# Shaping a minibinder for a WXG100 family protein

A tryptophan sits in a loop at the edge of this binding site, beside helices lined with phenylalanines and leucines. It belongs to a WXG100 family type VII secretion target from Planctomycetia, possibly one domain of the full protein. Every structure and binding outcome here comes from computation, not experiment.

Target sequence: MPLDPLNLAPLTDAQNRFRREFNDFARLWQETKQDWRDDRAVQFEREFLAPLGPSLSRFASTLAEFTETLRKSQAAINDTDQRSGELY

Starting 93-residue minibinder: SSPARPLLLELFPFIAALEVENEEIAIRLTKAAINLIEVVIEVYPEEADSTDELEEAEEEAEEAKKKLPPSIRKIFENNVLPALKKAKKKKKQ

A model of the two together, with the target as the first chain:
């Protein structure tokens, strides 16, 4: 009998939205660079975008790991409950 | 410690420093960055240690707002600041 205690949908929704928005942001920046190629664009990328890459990746990884940890905890709880029920 | 605050502290200056020659491109990049910020803020209450982190993020957002061109500032005010206030309310009990 599955339990209803942990709703992961908000976290998985956020994870999917972040991945989509990150990809859209990266694509838009690559499109921008096709038409904006002067020294200011290079300096802007170096100063502002280069630090963002690691931060965006770290956030995505942390959110994914948090969600996976919760998913594993829920699965372990469900397995224990099912085995207890089978003993009857 | 939450990874949300360091990321917000890098996204706010990015928006404030946009000096792209084409205003349409600047608005598109700002909206794309704001979409990222909104997702980060939505999960922030789950990750933040205290409301102090959210108050600091709100202060940083107010400072970033002062540096924005008028059209970009309005987009920022209408999306980022309300999201931060909502997140603060969720964190408080």
């Amino acid at each position: 009998m599955p339990l209803d205690p942990l709703n992961l949908a908000p976290l998985t929704d956020a994870q999917n939205r972040f991945r989509r928005e990150f990809n859209d942001f990266a694509r838009l920046w690559q499109e921008t660079k096709q038409d904006w190629r002067d020294d200011r664009a290079v300096q802007f990328e170096r100063e502002f975008l280069a630090p963002l890459g690691p931060s965006l990746s770290r956030f995505a990884s942390t959110l994914a790991e948090f969600t996976e940890t919760l998913r594993k905890s829920q699965a372990a709880i469900n397995d224990t409950d099912q085995r207890s029920g089978e003993l009857y | 410690s939450s990874p949300a605050r360091p990321l917000l502290l890098e996204l706010f200056p990015f928006i404030a420093a946009l000096e792209v020659e084409n205003e349409e491109i600047a608005i598109r990049l700002t909206k794309a960055a704001i979409n990222l910020i909104e997702v980060v803020i939505e999960v922030y209450p789950e990750e933040a240690d205290s409301t102090d982190e959210l108050e600091e993020a709100e202060e940083e957002a107010e400072e970033a707002k002062k540096k924005l061109p008028p059209s970009i500032r309005k987009i920022f005010e209408n999306n980022v600041l309300p999201a931060l206030k909502k997140a603060k309310k969720k964190k408080k009990q």

The binder meets the target through helix 1, helix 2 and the loop between them. Each design mutates the current lead, initially the starting sequence, and is compared with it. Mutations always refer to the binder.

## Design 1: L7Y/V40L

What happens when Leu7 in helix 1 and Val40 in helix 2 both grow?

Prediction: A large loss. In the lead, both touch the target's Phe18 and Phe59, and Leu7 also reaches its Ser55 and Leu56. The variant has no reliable pose. Crowding at this shared hydrophobic patch is plausible, but neither mutation can be singled out.

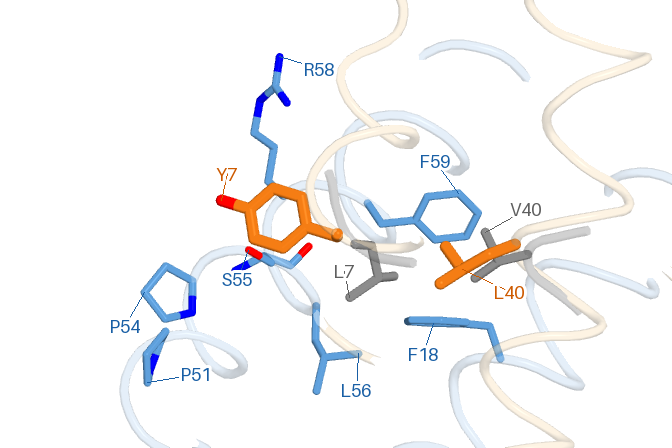
L7Y/V40L overlaid on the lead's pose near target Phe18, Ser55, Leu56 and Phe59, with old side chains gray, new ones orange and target residues blue. In every panel, a dashed line is a polar contact in that particular model; the description keeps to bonds found in a majority of the models.

## Design 2: F14M/L36F

What if helix 1 gives up an aromatic ring and helix 2 acquires one?

Prediction: The modelled interaction gets weaker. Met14 keeps Phe14's contacts with target Phe25, Phe44 and Leu49 but trades Leu52 for Phe48. Phe36 retains Leu36's target partners Phe18, Glu21, Phe22 and Leu56, yet loses Phe25. Binder Leu7 and Asn35 also shed contacts, suggesting that shape matters as well as hydrophobicity.

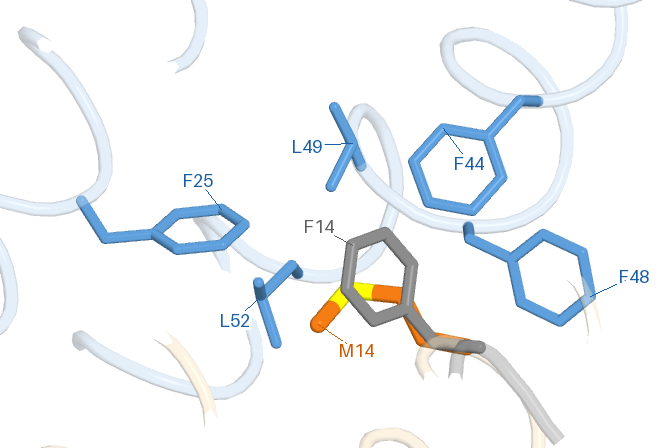
F14M among target Phe25, Phe44, Phe48, Leu49 and Leu52.

## Design 3: L7P/V40I

How does proline at position 7 fare alongside isoleucine at 40?

Prediction: The pair is predicted to be harmful. Ile40 keeps target Phe18 and Phe59, but Pro7 no longer reaches Phe18. Binder Pro3 loses target Phe59 and Thr62, and binder Val39 loses target Ala14. Proline lacks a backbone NH and may distort the start of helix 1.

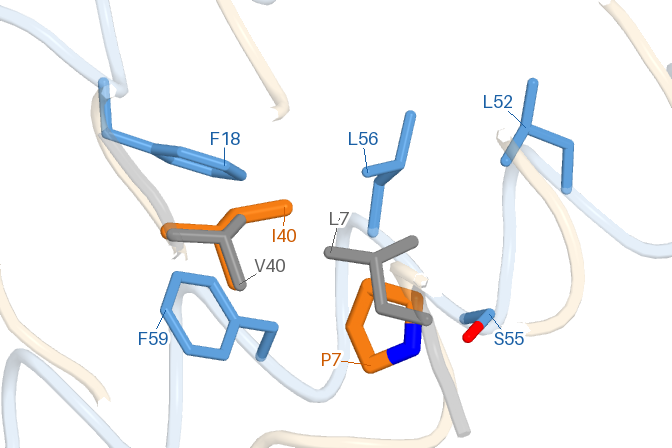
L7P/V40I near target Phe18, Ser55, Leu56 and Phe59.

## Design 4: L11W/V39A

What follows from enlarging a helix 1 side chain while trimming one in helix 2?

Prediction: Binding is predicted to be much weaker. Binder Leu11 normally rests on target Leu52, while Val39 covers target Ala14, Arg17 and Phe18. No dependable pose emerges, so a tryptophan clash and a gap left by alanine are only possibilities.

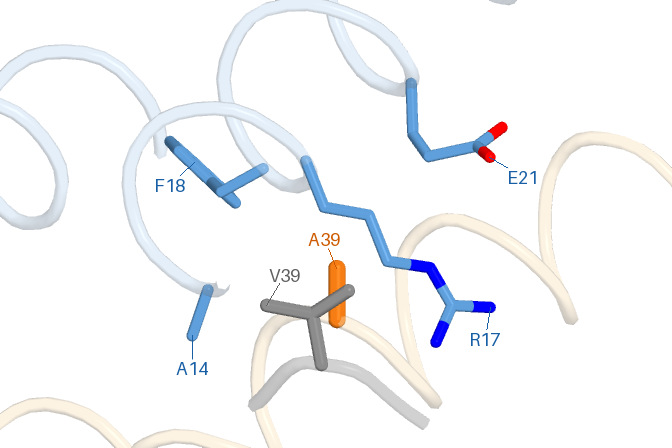
V39A beside target Ala14, Arg17, Phe18 and Glu21.

## Design 5: L7Q/A32K

How do polar side chains behave at position 7 in helix 1 and 32 in helix 2?

Prediction: They bring a large loss. Gln7 keeps only target Phe59 from leucine's partners, and binder Pro3 and Leu11 lose contacts too. Lys32 touches target Phe25, as alanine did, and adds salt bridges to target Glu21 and Asp24. These apparently cannot offset the lost hydrophobic packing.

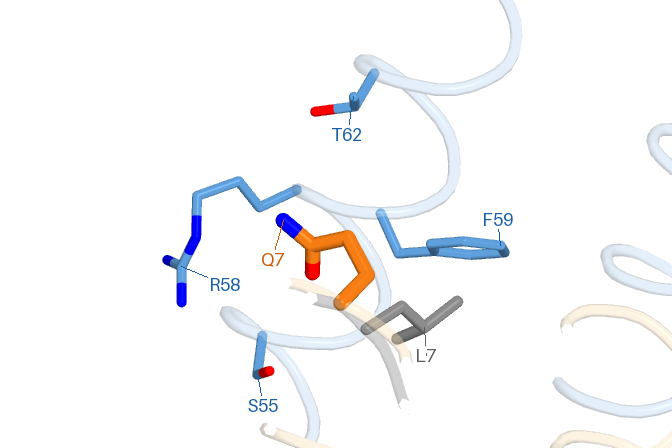
L7Q near target Ser55, Arg58, Phe59 and Thr62, with the old binder overlaid on the new pose.

## Design 6: V20K/V40I

What does a lysine in the loop do when paired with isoleucine in helix 2?

Prediction: The modelled interaction gets far weaker, and the pose is uncertain. Binder Val20 ordinarily lies against the loop tryptophan, target Trp36, where a charged group may be a poor substitute. Ile40 adds only a little bulk by target Phe18 and Phe59, but the two effects are not separated here.

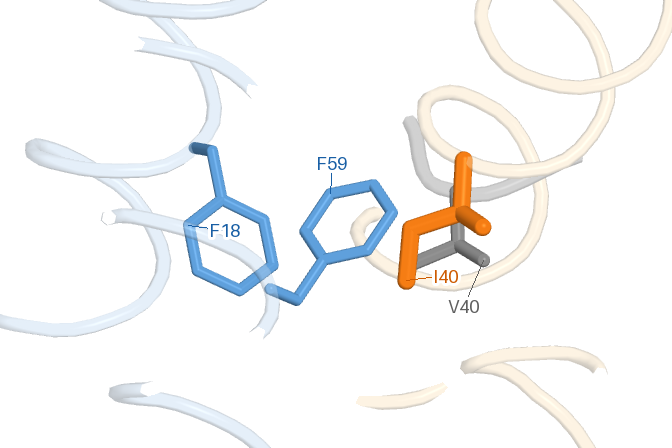
V40I overlaid on the lead's pose beside target Phe18 and Phe59.

## Design 7: V39M/V43L

What if two valines, a turn apart in helix 2, become longer?

Prediction: This design is predicted to bind much more weakly. In the lead, Val39 meets target Ala14, Arg17 and Phe18, and Val43 meets target Phe59. Longer side chains might hold the helices apart, though no trustworthy pose is available to show it.

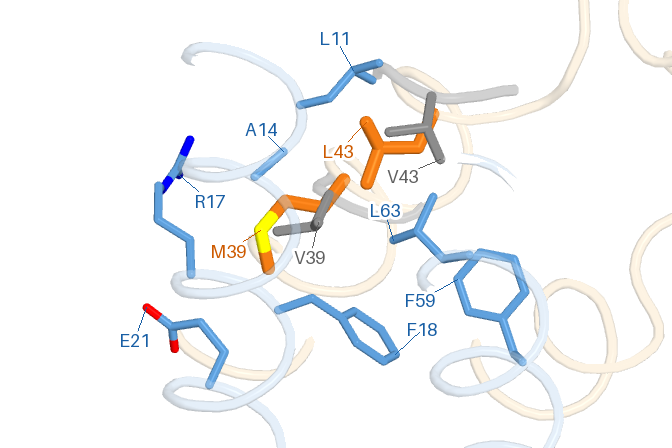
V39M/V43L near target Leu11, Ala14, Arg17, Phe18, Phe59 and Leu63.

## Design 8: R28E/E42D

What comes of reversing one charge in helix 2 and shortening another charged side chain?

Prediction: A large loss, with no reliable pose. Binder Arg28 originally touches target Leu28 and forms a salt bridge with target Glu31, while binder Glu42 pairs with target Arg17. Glu28 could repel its former partner, and Asp42 could fall short.

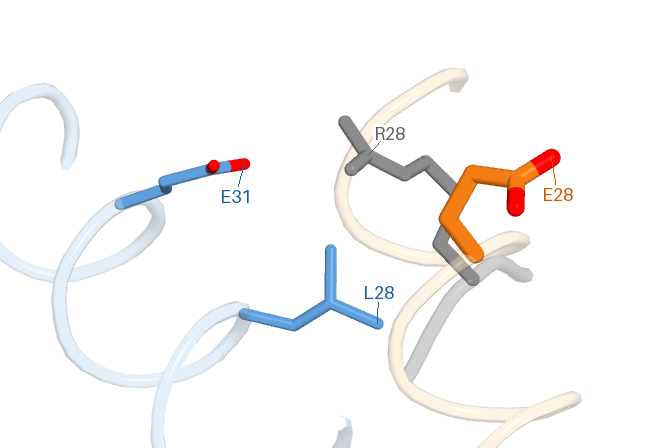
R28E beside target Leu28 and Glu31.

## Design 9: F14Y/A32M

How does the binder respond to a hydroxyl at position 14 and a longer side chain at 32?

Prediction: The combination is predicted to be very harmful. Binder Phe14 and Ala32 both touch target Phe25, and Phe14 also meets target Phe44, Leu49 and Leu52. Burying a hydroxyl or squeezing in methionine could be costly, but the uncertain pose leaves the cause open.

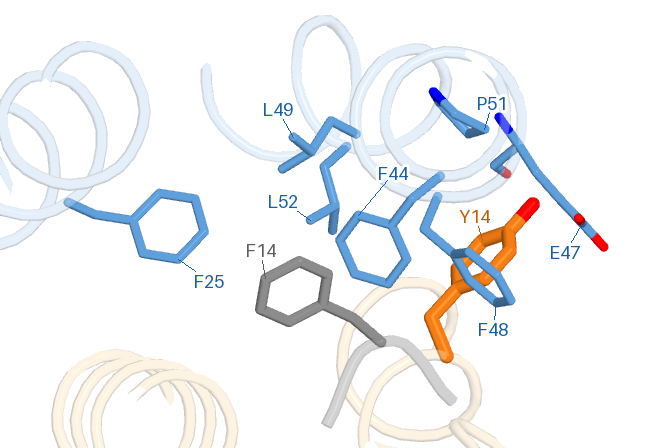
F14Y overlaid on the lead's pose near target Phe25, Phe44, Phe48, Leu49 and Leu52.

## Design 10: E10M/F14M

What do two methionines in helix 1 do?

Prediction: Binding is predicted to weaken. Met10 replaces Glu10's hydrogen bond to target Ser55 with packing against target Pro51, Leu52 and Ser55. Met14 again exchanges target Leu52 for Phe48. Both designs containing F14M show a predicted loss, hinting that the rigid ring fits better, although neither tests it alone.

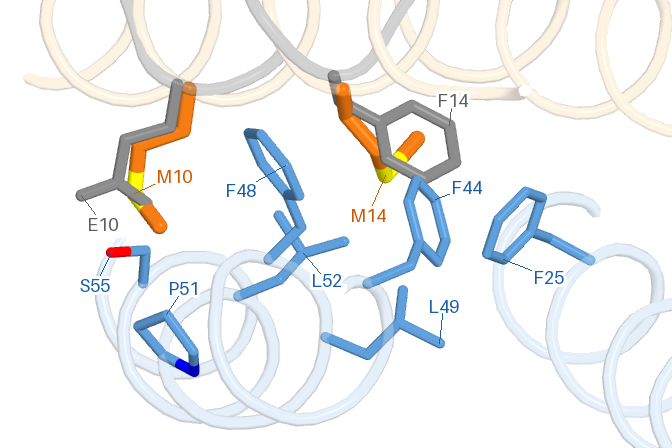
E10M/F14M near target Phe25, Phe44, Phe48, Pro51, Leu52 and Ser55.

## Design 11: E10L/E47D

What if one glutamate in helix 1 becomes leucine and one in helix 2 becomes aspartate?

Prediction: The modelled interaction gets much weaker, without a dependable pose. Leucine cannot make Glu10's hydrogen bond to target Ser55. Binder Glu47 only grazes target Phe59, and aspartate offers that ring no better partner. Either mutation could contribute.

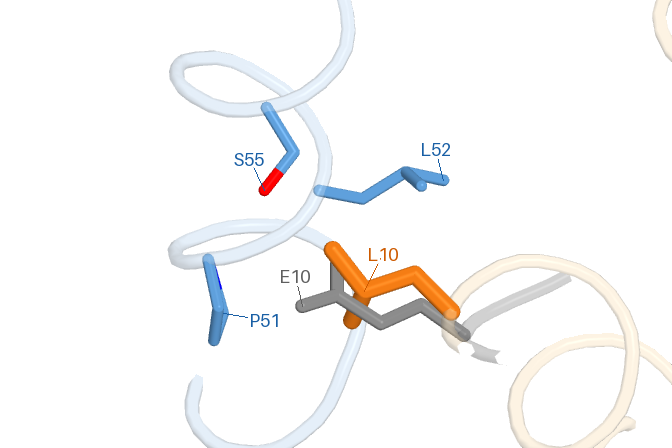
E10L near target Pro51, Leu52 and Ser55.

## Design 12: I25R/E47L

What if helix 2 gains a charge near its start and loses one farther along?

Prediction: A large gain. Arg25 preserves isoleucine's contact with target Thr32 and adds a salt bridge to target Asp35. Leu47 lies against target Phe59 and Phe66, where glutamate only brushed Phe59. Binder Ala4 and Val20 also pick up target Phe59 and Thr32, respectively. Both mutations seem chemically matched to their surroundings, so the credit is shared. This design becomes the current lead.

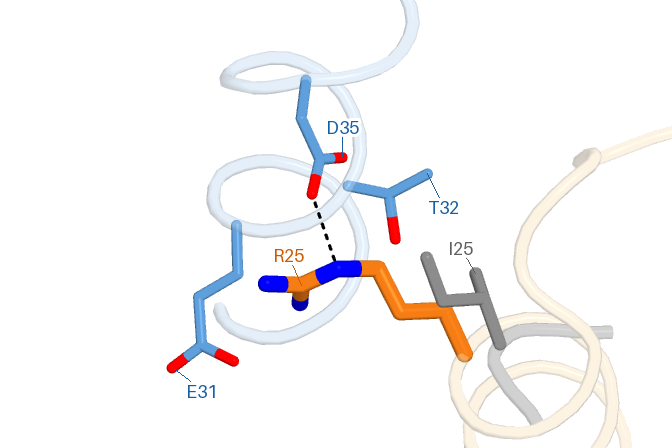
I25R beside target Glu31, Thr32 and Asp35.

## Design 13: R28K/V40I

How do two conservative mutations in helix 2 affect the current lead?

Prediction: They are predicted to be harmless, with no real gain, so the lead stays. Lys28 gives up the salt bridge to target Glu31 and most contact with target Leu28, but avoids arginine's closeness to the like-charged target Arg27. Ile40 keeps target Phe18 and Phe59, while binder Leu7 and Asn35 lose contacts. This tolerance of V40I suggests that its partner mutations drove the predicted losses in designs 3 and 6, though the lead differs.

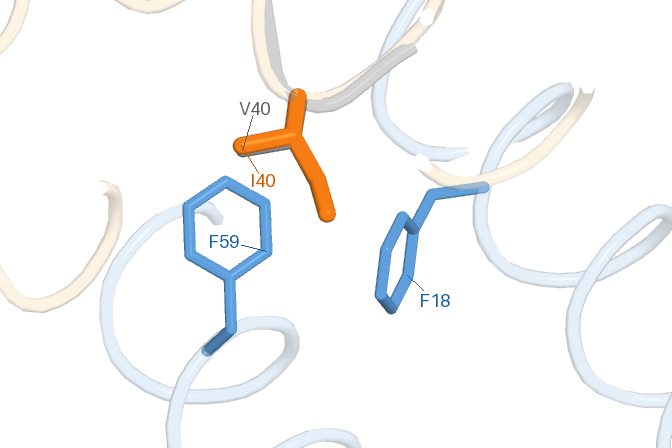
V40I beside target Phe18 and Phe59.

## Design 14: R5K/E19V

What happens with lysine early in helix 1 and valine in the loop?

Prediction: The design is predicted to bind far more weakly. Position 5 has no consistent target contact before or after, and Val19 loses glutamate's faint contacts with target Trp36 and Arg40. The pose shifts: binder Val20 leaves target Thr32 and Trp36, binder Glu21 meets that tryptophan instead, and binder Leu7 leaves target Phe18. The mutated residues' own contacts explain little, so the effect may be indirect.

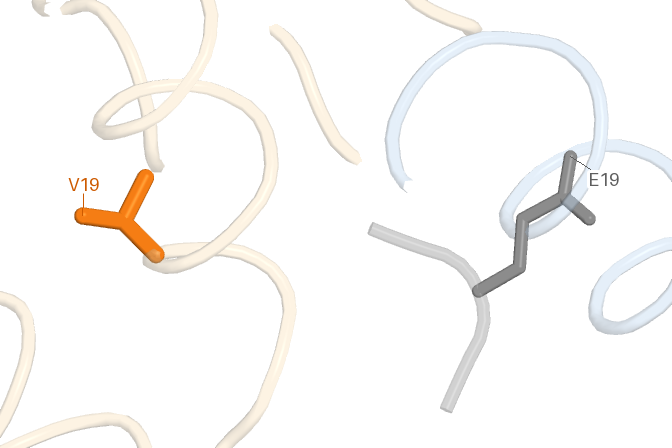
E19V with the old binder overlaid on the new pose and no target residue close enough to draw.

## Design 15: E10Q/E46Y

What if glutamine in helix 1 and tyrosine in helix 2 replace two glutamates?

Prediction: The modelled interaction gets stronger. Gln10 keeps the hydrogen bond to target Ser55, though contact with target Pro51 goes. Glu46 touched target Leu11 and Phe66, whereas Tyr46 spreads across target Pro2, Leu3, Pro10 and Leu11. Its broad ring plausibly suits this nonpolar patch, but is not tested alone. Although binder Ala4 and Val20 lose the contacts gained in design 12, this becomes the current lead, carrying I25R/E47L with it.

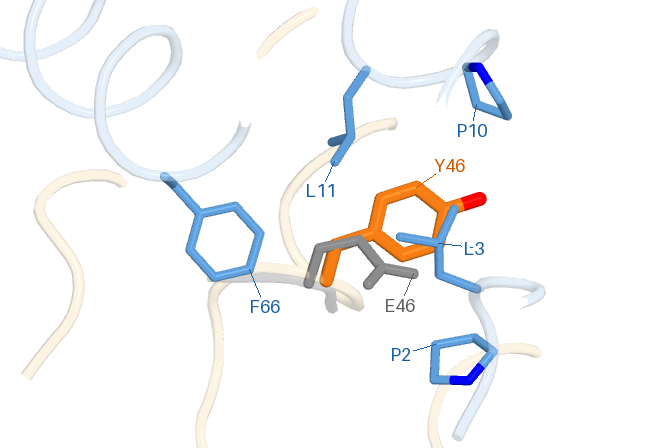
E46Y near target Pro2, Leu3, Pro10, Leu11 and Phe66.

## Design 16: L29I/V40T

How does helix 2 respond to a differently branched side chain and an added hydroxyl?

Prediction: A loss. Ile29 touches target Thr32 in place of Leu29's partners, target Leu28 and Trp29. The more polar Thr40 keeps target Phe59 but loses Phe18. New contacts from binder Ala4, Pro13 and Ala32 apparently do not compensate for the lost aromatic partners.

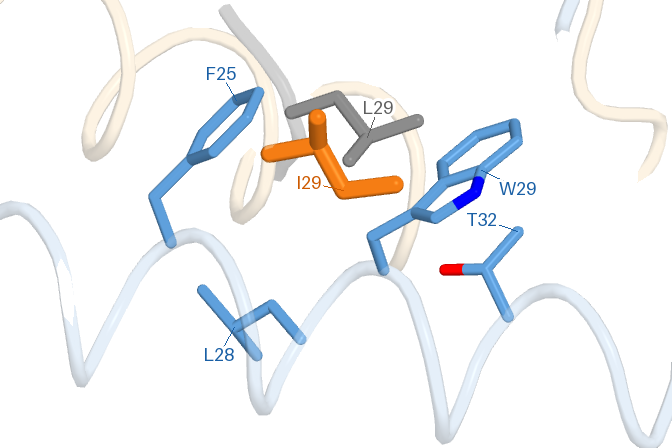
L29I near target Phe25, Leu28, Trp29 and Thr32.

## Design 17: A4V/L36N

What follows from valine early in helix 1 and asparagine midway along helix 2?

Prediction: The pair is predicted to be very harmful. Val4 loses alanine's light contact with target Phe59. Asn36 hydrogen-bonds to the backbone of target Glu21 and keeps target Phe18 and Phe22, but loses Phe25 and Leu56. Binder Leu7, Val43 and Leu47 also lose contacts, while others form around target Phe25 and Phe48. Placing an amide in so hydrophobic a pocket is the likelier cause.

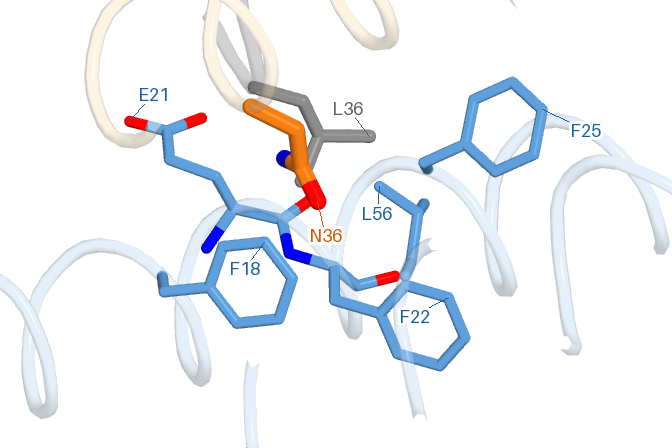
L36N among target Phe18, Glu21, Phe22, Phe25 and Leu56.

## What this target wants from a binder

Design 15 is the best overall. It carries E10Q/I25R/E46Y/E47L, has a confidently modelled interface, and is predicted to bind much more tightly than the starting design.

Final sequence: SSPARPLLLQLFPFIAALEVENEERAIRLTKAAINLIEVVIEVYPYLADSTDELEEAEEEAEEAKKKLPPSIRKIFENNVLPALKKAKKKKKQ

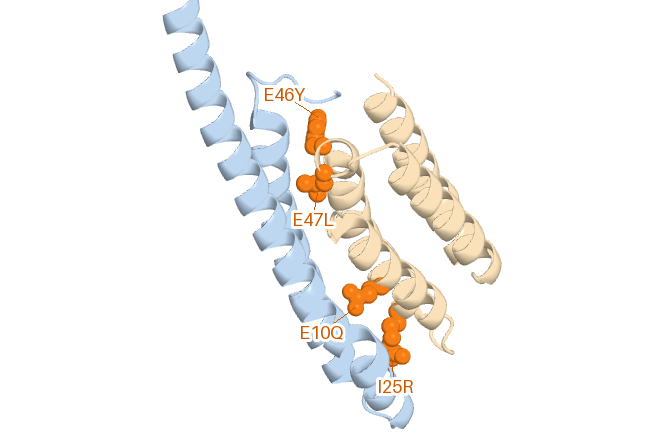
The final complex, with the target pale blue, the binder pale orange and side chains that differ from the start shown as orange spheres.

The predictions favor keeping the binder's hydrophobic core contacts: Leu7 and Val40 against target Phe18 and Phe59, Phe14 against target Phe25 and Phe44, and Leu36 among target Phe18, Phe22 and Phe25. They also favor compact valines at 39 and 43, though isoleucine appears acceptable at 40. Binder Leu11, Val20 and Leu29 supply nonpolar partners for target Leu52, Trp36 and Trp29, respectively.

At the edges, the predicted gains come with leucine at 47 against target Phe59 and Phe66, an aromatic ring at 46 over the target's N-terminal patch, and arginine at 25. In the final model, that arginine touches target Thr32 and Trp36, so its earlier salt bridge may not be essential. The favored designs also keep a hydrogen-bonding side chain at 10 for target Ser55, and Glu42 opposite target Arg17.

The predictions argue against polar groups or extra bulk in the core, proline at 7, charge reversal at 28 and changes to loop positions 19 and 20. Because every design pairs two mutations, these preferences for individual positions remain inferences.